The target is an MBL fold metallo-hydrolase from Halobacteria, possibly a single domain of that protein.

Target sequence: MNVASVAVPVRTRAPGGTTNAYLLGEAPSILVDPAARTDELDRLVEERSVEHVVVTHTHPDHVGAVDAYAAETGATVWSRYGRSERFREATGRDPDRELLPGATID

Starting minibinder sequence: QRVRFPFAAMSDEELDRFDSLQSELRRAGSEAYNRFEERFFKNVNRLSPEEALEILEDALEKVRRRQ

The two are predicted to dock like this:
């Protein structure tokens, strides 16, 4: 499976000032932990036809672009198993799906 | 293509341990954390819960020895 990483700015004063977003696969693909938008991330999201956004970090500084990319792509938004409440606290919305035991994303 | 996250096969205890170790590694240094995270996602379909925890544990041990 092809995996791309993109460094994006983080809203807090974390060391280095960036965090990574990941693209899993190619057309369709999964966008993981989009903390912010960048031109590079925008290009890859379009190029790889993102259909899913997966949030593995529910800290507020890791979820900053989740809603923007989900709205733009129409992607299904997933939280980690057992973390939907933290997802809601960080983003202000419920996830569309949760990664339940045994789940796969196509 | 299908993607399976190890999180979906972890017990509650394994998830809590993963979160704890991940937070500690992030506080210890961004370089070590980014290497772990990249390795984790590059191998996401192949990792068992035990292997995912082992990658984190190994990364933390290396950081602790350097301090």
């Amino acid at each position: 499976m092809n995996v791309a990483s993109v460094a994006v700015p983080v809203r807090t004063r974390a060391p280095g000032g960036t965090t990574n977003a990941y693209l899993l696969g190619e057309a369709p693909s999964i966008l993981v932990d989009p903390a912010a938008r960048t031109d590079e991330l925008d290009r890859l999201v379009e190029e790889r036809s993102v259909e899913h956004v997966v949030v593995t970090h529910t800290h507020p500084d890791h979820v900053g672009a989740v809603d923007a990319y989900a709205a733009e792509t129409g992607a299904t938004v997933w939280s980690r198993y057992g973390r939907s409440e933290r997802f809601r606290e960080a983003t202000g919305r419920d996830p569309d799906r949760e990664l339940l035991p045994g789940a796969t994303i196509d | 293509q299908r993607v399976r996250f190890p999180f979906a096969a972890m017990s509650d205890e394994e998830l809590d341990r993963f979160d704890s170790l991940q937070s500690e590694l992030r506080r210890a240094g961004s370089e070590a954390y980014n290497r772990f995270e990249e390795r984790f996602f590059k191998n996401v379909n192949r990792l068992s819960p035990e292997e995912a925890l082992e990658i984190l544990e190994d990364a933390l041990e290396k950081v602790r020895r350097r301090q």

All structures and binding effects described here were inferred by computation rather than measured.

## Design 1: A9→S

The edit A9→S added a hydroxyl group to the binder's N-terminal loop, where A9 had no steady contact with the target. With this edit installed, the binder was predicted to be about equivalent to the starting design, which remained the baseline. S9 found no steady partner either, and binder Q22 lost its hydrogen bond to target H57. A small side chain outside the interface probably had little to gain or lose.

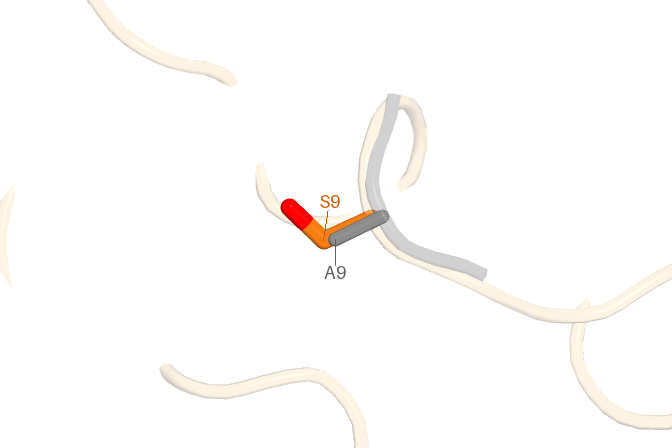
The A9→S edit, with no target residue near enough to draw; in the close-ups, old side chains are gray, new ones orange and target residues blue. Each close-up shows one of several predicted models, with close polar atoms joined by dashes; only those that persist from model to model count as bonds in the text.

## Design 2: F5→D and A8→I

Both edits fell in the binder's loop. F5 had packed against target L24, V54 and L99, while A8 had touched target P101 and formed a backbone hydrogen bond with G102. The double mutant was expected to bind far less avidly than the baseline and was discarded. It could not be placed reliably on the target. Burying a carboxylate among hydrocarbon side chains is costly, and a branched isoleucine may have crowded position 8, but the two effects could not be separated.

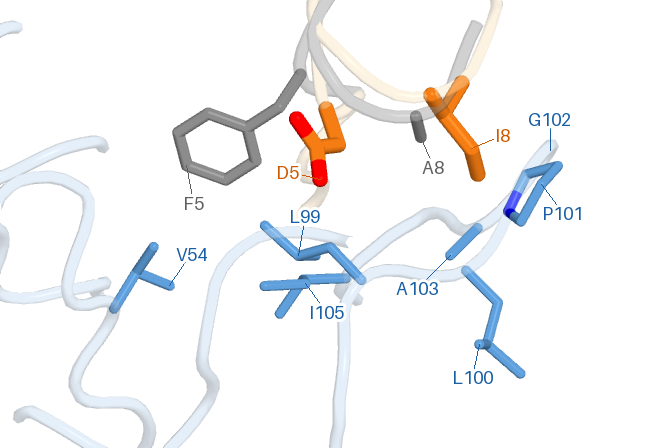
F5→D and A8→I, overlaid on the earlier pose, near target V54, L99, P101 and G102.

## Design 3: E37→M and F41→D

In the binder's second helix, E37 had hydrogen bonded to target Y22 and H57, though it lay near the like charge of target D33. F41 had packed against target Y22, V32 and T56. Carrying E37→M and F41→D, the binder was impaired in predicted binding, and the baseline stood. No dependable binding arrangement emerged. Methionine could not replace the glutamate's hydrogen bonds, and aspartate brought charge to a largely nonpolar patch; either could have been responsible.

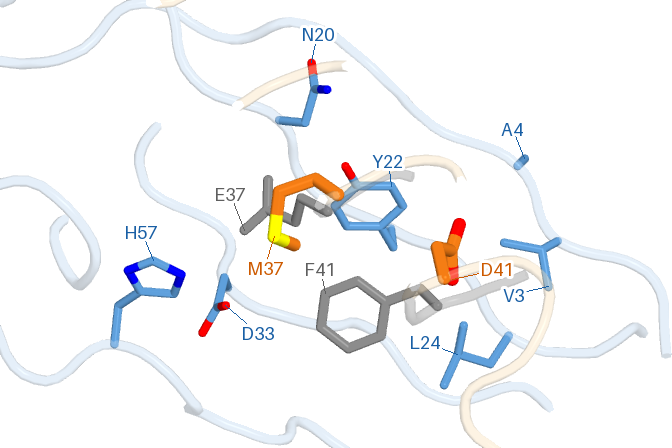
E37→M and F41→D, overlaid on the earlier pose, near target Y22, L24, D33 and H57.

## Design 4: R2→P and K42→R

Binder R2, in the loop, had formed a salt bridge with target D106, and K42, in the second helix, had rested against target V3. All told, the R2→P, K42→R variant was predicted to bind more strongly, and it became the baseline.

P2 gave up the salt bridge and only grazed target T104, I105 and D106. R42 kept the packing on target V3 and added a hydrogen bond to its backbone, while binder E38 gained one to target S5. Arginine's extended hydrogen-bonding group may have helped, as may proline's stiffening of the loop, but neither edit was tested alone.

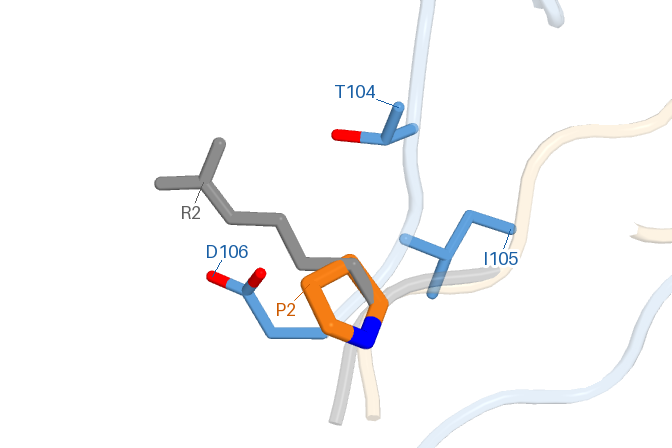
R2→P beside target T104, I105 and D106.

## Design 5: Y33→I

Y33, in the binder's second helix, had both packed against and hydrogen bonded to target H57. With Y33→I installed, the binder was computed to be roughly equivalent to the baseline, which was retained. I33 made no lasting contact, but binder E37 no longer sat close to target D33. Either the tyrosine had contributed little, or relief of that repulsion offset its loss.

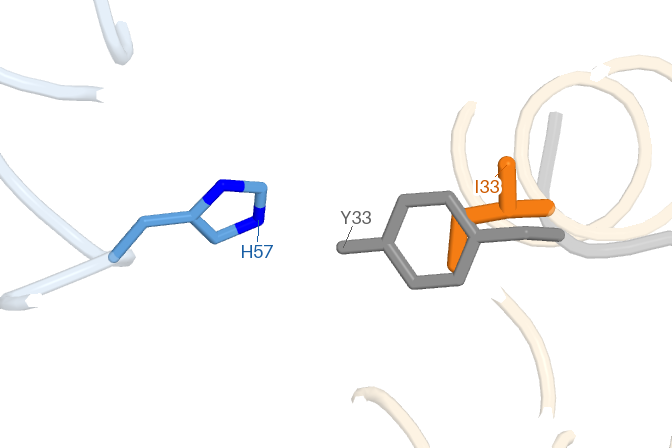
Y33→I beside target H57.

## Design 6: F41→I and N45→I

These edits placed isoleucines one turn apart in the binder's second helix. F41 had covered target Y22, V32 and T56, whereas N45 had only brushed target M1. The mutant was expected to bind less avidly than the baseline and was set aside.

I45 packed against target M1, but I41 reached only Y22. Binder E37 and E38 lost their hydrogen bonds to target Y22 and S5, although new contacts appeared elsewhere. Isoleucine branches close to the backbone and may have filled the space at position 41 poorly; a cost from I45 could not be excluded.

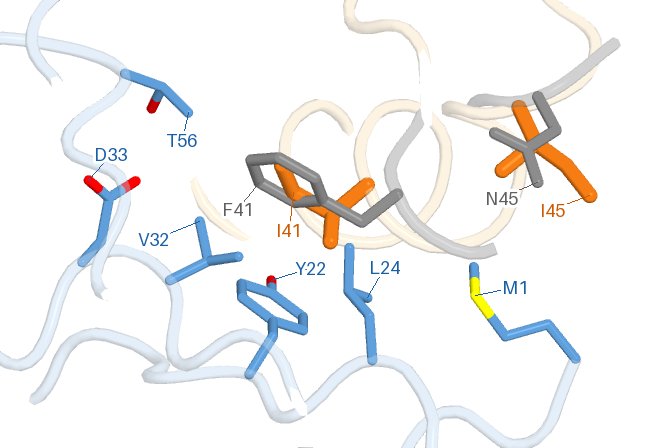
F41→I and N45→I near target M1, Y22, V32 and T56.

## Design 7: Y33→S

This edit replaced the binder tyrosine that had packed and hydrogen bonded at target H57 with a much smaller polar residue. Carrying Y33→S, the binder was essentially unchanged in predicted binding, so the baseline was kept. S33 had no steady partner, binder R26 now packed against H57, and binder E37 again lost its proximity to target D33. Since isoleucine and serine fared alike, the aromatic ring appeared dispensable.

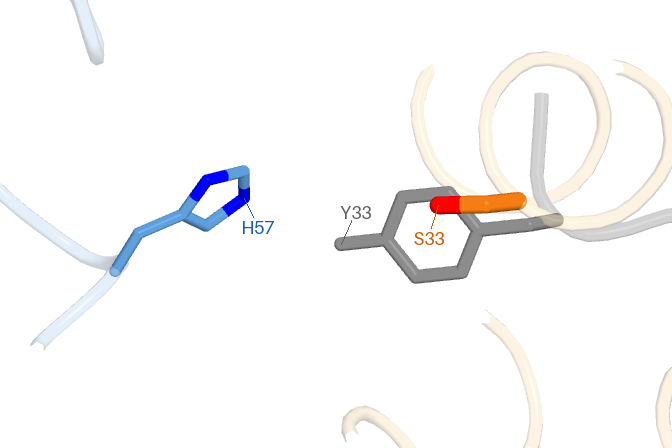
Y33→S beside target H57.

## Design 8: A8→F

In the baseline, loop residue A8 had held target G102 through a backbone hydrogen bond. All told, the A8→F variant was predicted to bind far more weakly and was dropped. F8 preserved the hydrogen bond and added packing against target L99 and A103, so the contacts did not explain the decline. A large ring may have strained a loop lying close to the target's backbone, which would also fit the result with isoleucine in design 2.

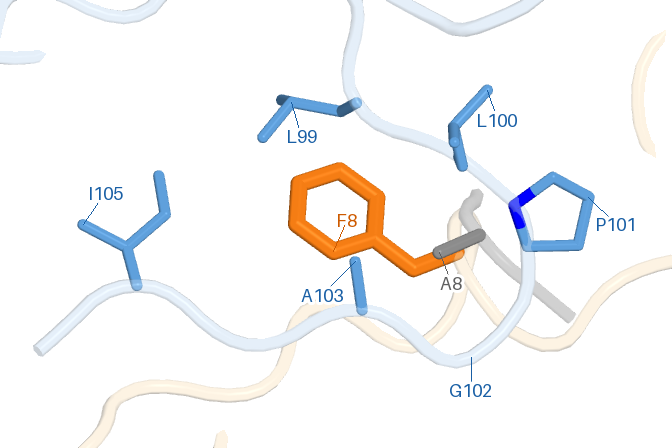
A8→F near target L99, P101, G102 and A103.

## Design 9: D19→V

D19, in the binder's first helix, had formed salt bridges with target R80 and R83. With D19→V installed, the binder was predicted to be inferior, and the edit was not kept. V19 made only glancing contact with the arginines. Binder E38 also lost contacts with target S5 and Y22, while the loop phenylalanines gained some packing. The likeliest cost was the removal of a negative charge from beside a positively charged patch.

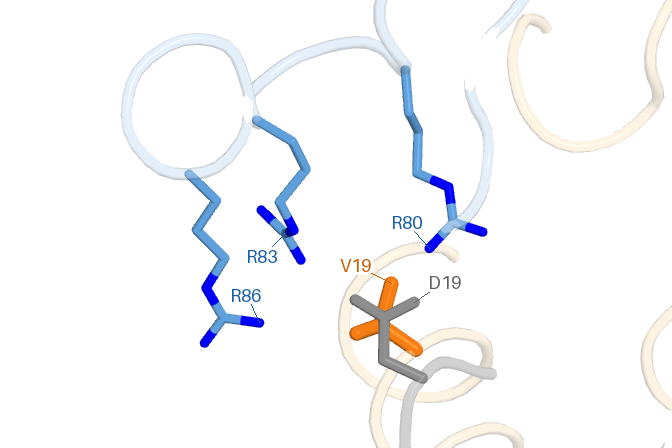
D19→V facing target R80, R83 and R86.

## Design 10: F41→L

This edit exchanged the binder's aromatic ring on target Y22, V32 and T56 for a smaller aliphatic side chain. The F41→L mutant was expected to bind more avidly and became the baseline, carrying P2 and R42 with it.

L41 kept contact with target Y22 and V32. Binder F7 gained packing on target V54 and L99, and binder D12 gained a backbone hydrogen bond to target R83. Some contacts lapsed, including those of binder A8 with G102 and binder D19 with R83. Leucine branches farther from the backbone than isoleucine does, and it may have preserved the useful packing while letting the binder settle differently.

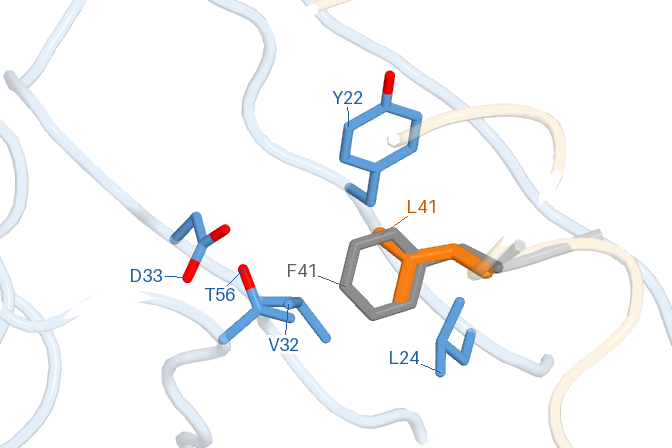
F41→L near target Y22, L24, V32 and T56.

## Design 11: E38→Y and L41→Y

In the binder's second helix, E38 had packed against target Y22 and hydrogen bonded to it through backbone, and L41 had packed against target Y22 and V32. Carrying E38→Y and L41→Y, the binder showed impaired binding in the prediction, and the baseline stood.

Y38 kept the hydrogen bond but not the packing, while Y41 extended its reach to target L24. Among other shifts, binder D12 lost its polar contacts with target R83. The bulky rings may have displaced the binder, or the hydroxyl of Y41 may have suited its nonpolar surroundings poorly.

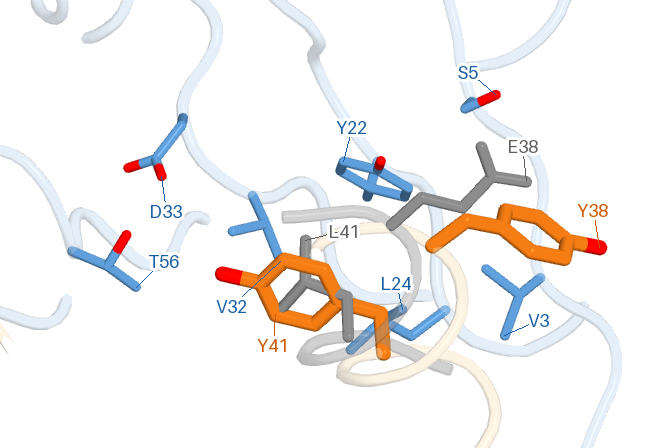
E38→Y and L41→Y near target S5, Y22, L24 and V32.

## Design 12: Q1→A

The edit Q1→A shortened the binder's first residue, which had scarcely touched target I105. All told, this variant was computed to bind more weakly and was not carried forward. A1 skimmed target I105 and D106. Binder F7 lost its packing on target V54 and L99, while binder F5 and A8 gained contacts. The loop seemed to have shifted, but nothing at position 1 itself accounted for the result.

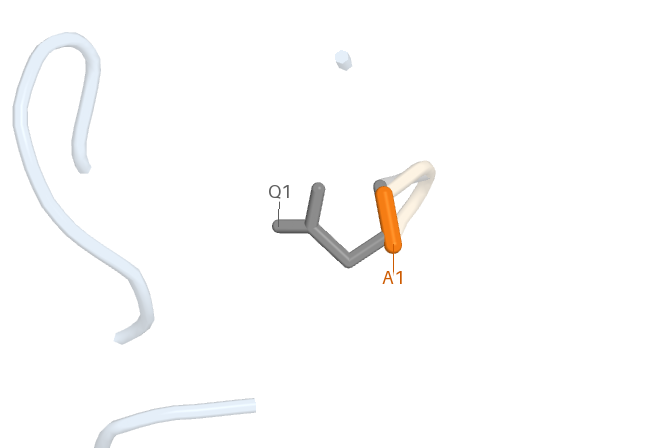
Q1→A, with no target residue near enough to draw.

## Design 13: F5→Y and R42→M

Binder F5 had packed against target L24 and V54, and R42 had lain against target V3 and hydrogen bonded to its backbone. With F5→Y and R42→M installed, the binder was predicted to be far inferior, leaving the baseline in place. Its position on the target was too uncertain to assign contacts. Tyrosine may have forced a hydroxyl into a hydrophobic site, and methionine could not donate arginine's hydrogen bond; the share of each was unknown.

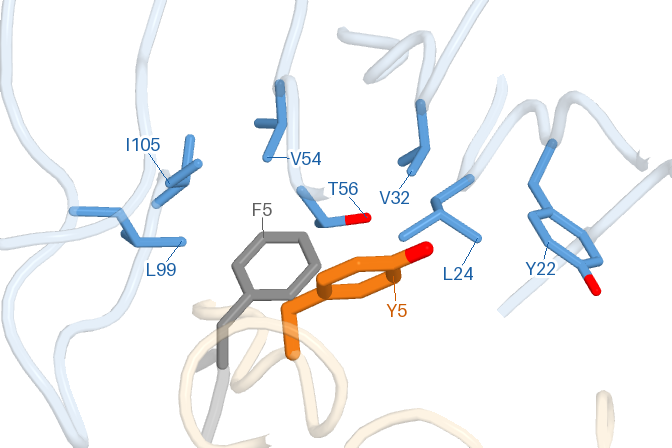
F5→Y near target L24, V32, V54 and L99.

## Design 14: F5→L and R27→F

These edits changed binder F5, which had rested on target L24 and V54, and R27, a first-helix residue with no steady target contact. The mutant was expected to bind far less avidly than the baseline and was discarded.

L5 packed against target V54 and L99 but no longer L24, and binder F7 lost V54 and L99. F27 found no partner. Leucine may have been too small to replace the ring, although an unpartnered phenylalanine at position 27 could also have done harm.

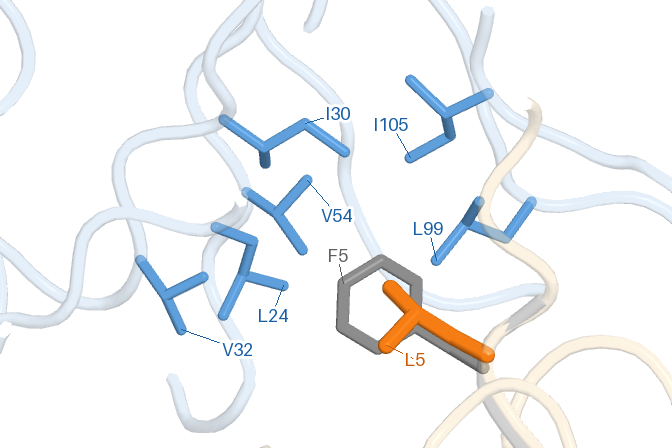
F5→L near target L24, I30, V54 and L99.

## Design 15: L15→Y

L15, in the binder's first helix, had packed against target R80 and R83. Carrying L15→Y, the binder was improved in predicted binding, and this design became the baseline.

Y15 packed against the same arginines. Binder F5 gained contact with target I30, binder A8 with L99, and binder F7 formed a backbone hydrogen bond to R80 while leaving V54 and T56. An aromatic face can interact favorably with arginine's flat, positively charged end, so tyrosine probably suited this patch better than leucine.

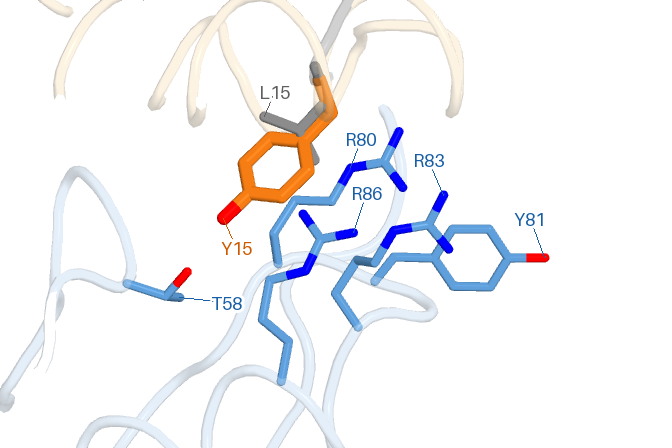
L15→Y near target T58, R80, R83 and R86.

## Design 16: V3→H and D16→E

Binder V3 had packed against target M1 and I30 and formed a backbone hydrogen bond with I105. D16, in the first helix, had formed salt bridges with target R83 and R86. All told, the V3→H, D16→E variant was predicted to bind far more weakly, and neither edit was kept.

Both new residues preserved these contacts, and H3 also reached target L24. However, binder D12 lost its hold on target R83, and binder D19 its packing on H57. Histidine may have been too polar for its site, or the longer glutamate may have disturbed neighboring charge pairs. The contacts did not account for so large a drop.

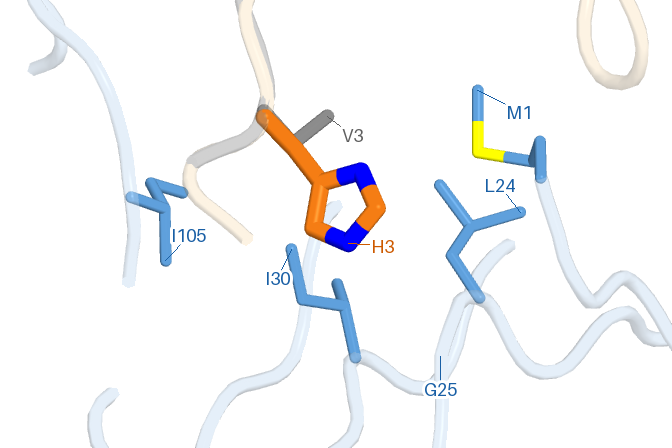
V3→H near target M1, L24, I30 and I105.

## Design 17: A9→S

The loop edit A9→S was now made in the current baseline, where A9 still lacked a steady target contact. With it installed, the binder was again predicted to be about equivalent, and alanine was retained. This time S9 hydrogen bonded to the backbone of target G102. Such a bond at the edge of an interface may do little more than replace one to water.

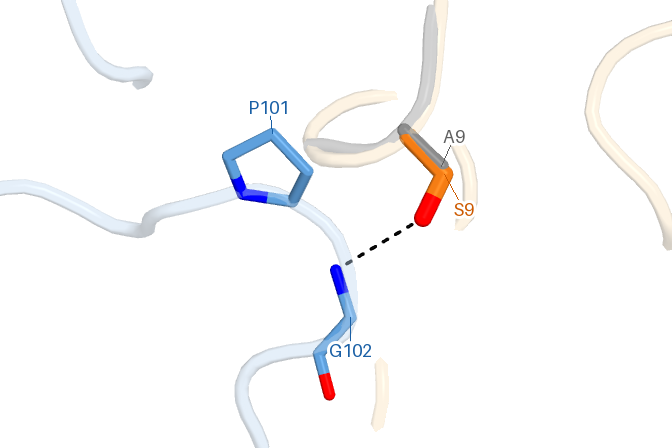
A9→S beside target P101 and G102.

## Design 18: V3→G

This edit removed the side chain of binder V3, which had packed against target M1 and I30 while its backbone bonded to I105. The V3→G mutant was expected to bind less avidly, and the baseline stood. G3 kept the backbone hydrogen bond but lost the packing, and binder P2 no longer packed against target T104. Valine probably both filled a hydrophobic site and restrained the loop.

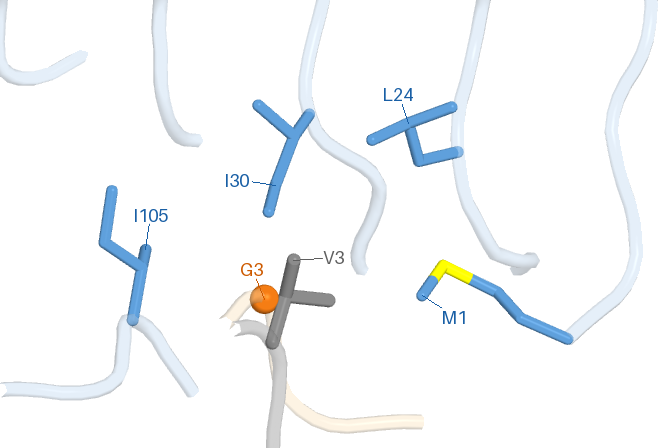
V3→G near target M1, L24, I30 and I105.

## What the predictions favored

The best binder was design 15, which combined R2→P, L15→Y, F41→L and K42→R. It was predicted to bind far better than the starting design, with a confidently modelled interface.

Final sequence: QPVRFPFAAMSDEEYDRFDSLQSELRRAGSEAYNRFEERFLRNVNRLSPEEALEILEDALEKVRRRQ

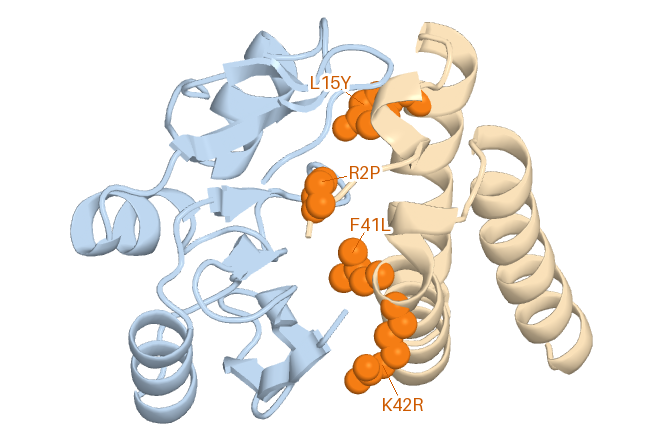
The final complex, with the target pale blue, the binder pale orange and side chains that differ from the start shown as orange spheres.

In the binder's loop, the predictions favored valine at position 3, against target M1 and I30, and phenylalanine at position 5, against target L24, I30, V54 and I105. Every replacement of F5 fared far worse, though each came with a second edit. Position 8 appeared to need a small side chain. Proline at position 2 was favored together with arginine at 42, which bonded to the backbone of target V3.

In the first helix, the predictions favored an aromatic residue and negative charges facing target R80, R83 and R86. Y15 supplied the ring, and D12, D16 and D19 the salt bridges. In the second helix, leucine was the best residue tried at position 41, against target Y22, V32 and T56. Positions 9 and 33 tolerated the substitutions tested.

The edits to avoid, by these predictions, were those that added bulk at position 8, removed the side chain at 3 or replaced the charge at 19 with a nonpolar group. Polar or charged residues at 3, 5 and 41 also appeared only in poorer designs, although always alongside another edit. Side chains that matched their patch in size and chemistry were favored over those that merely added contacts.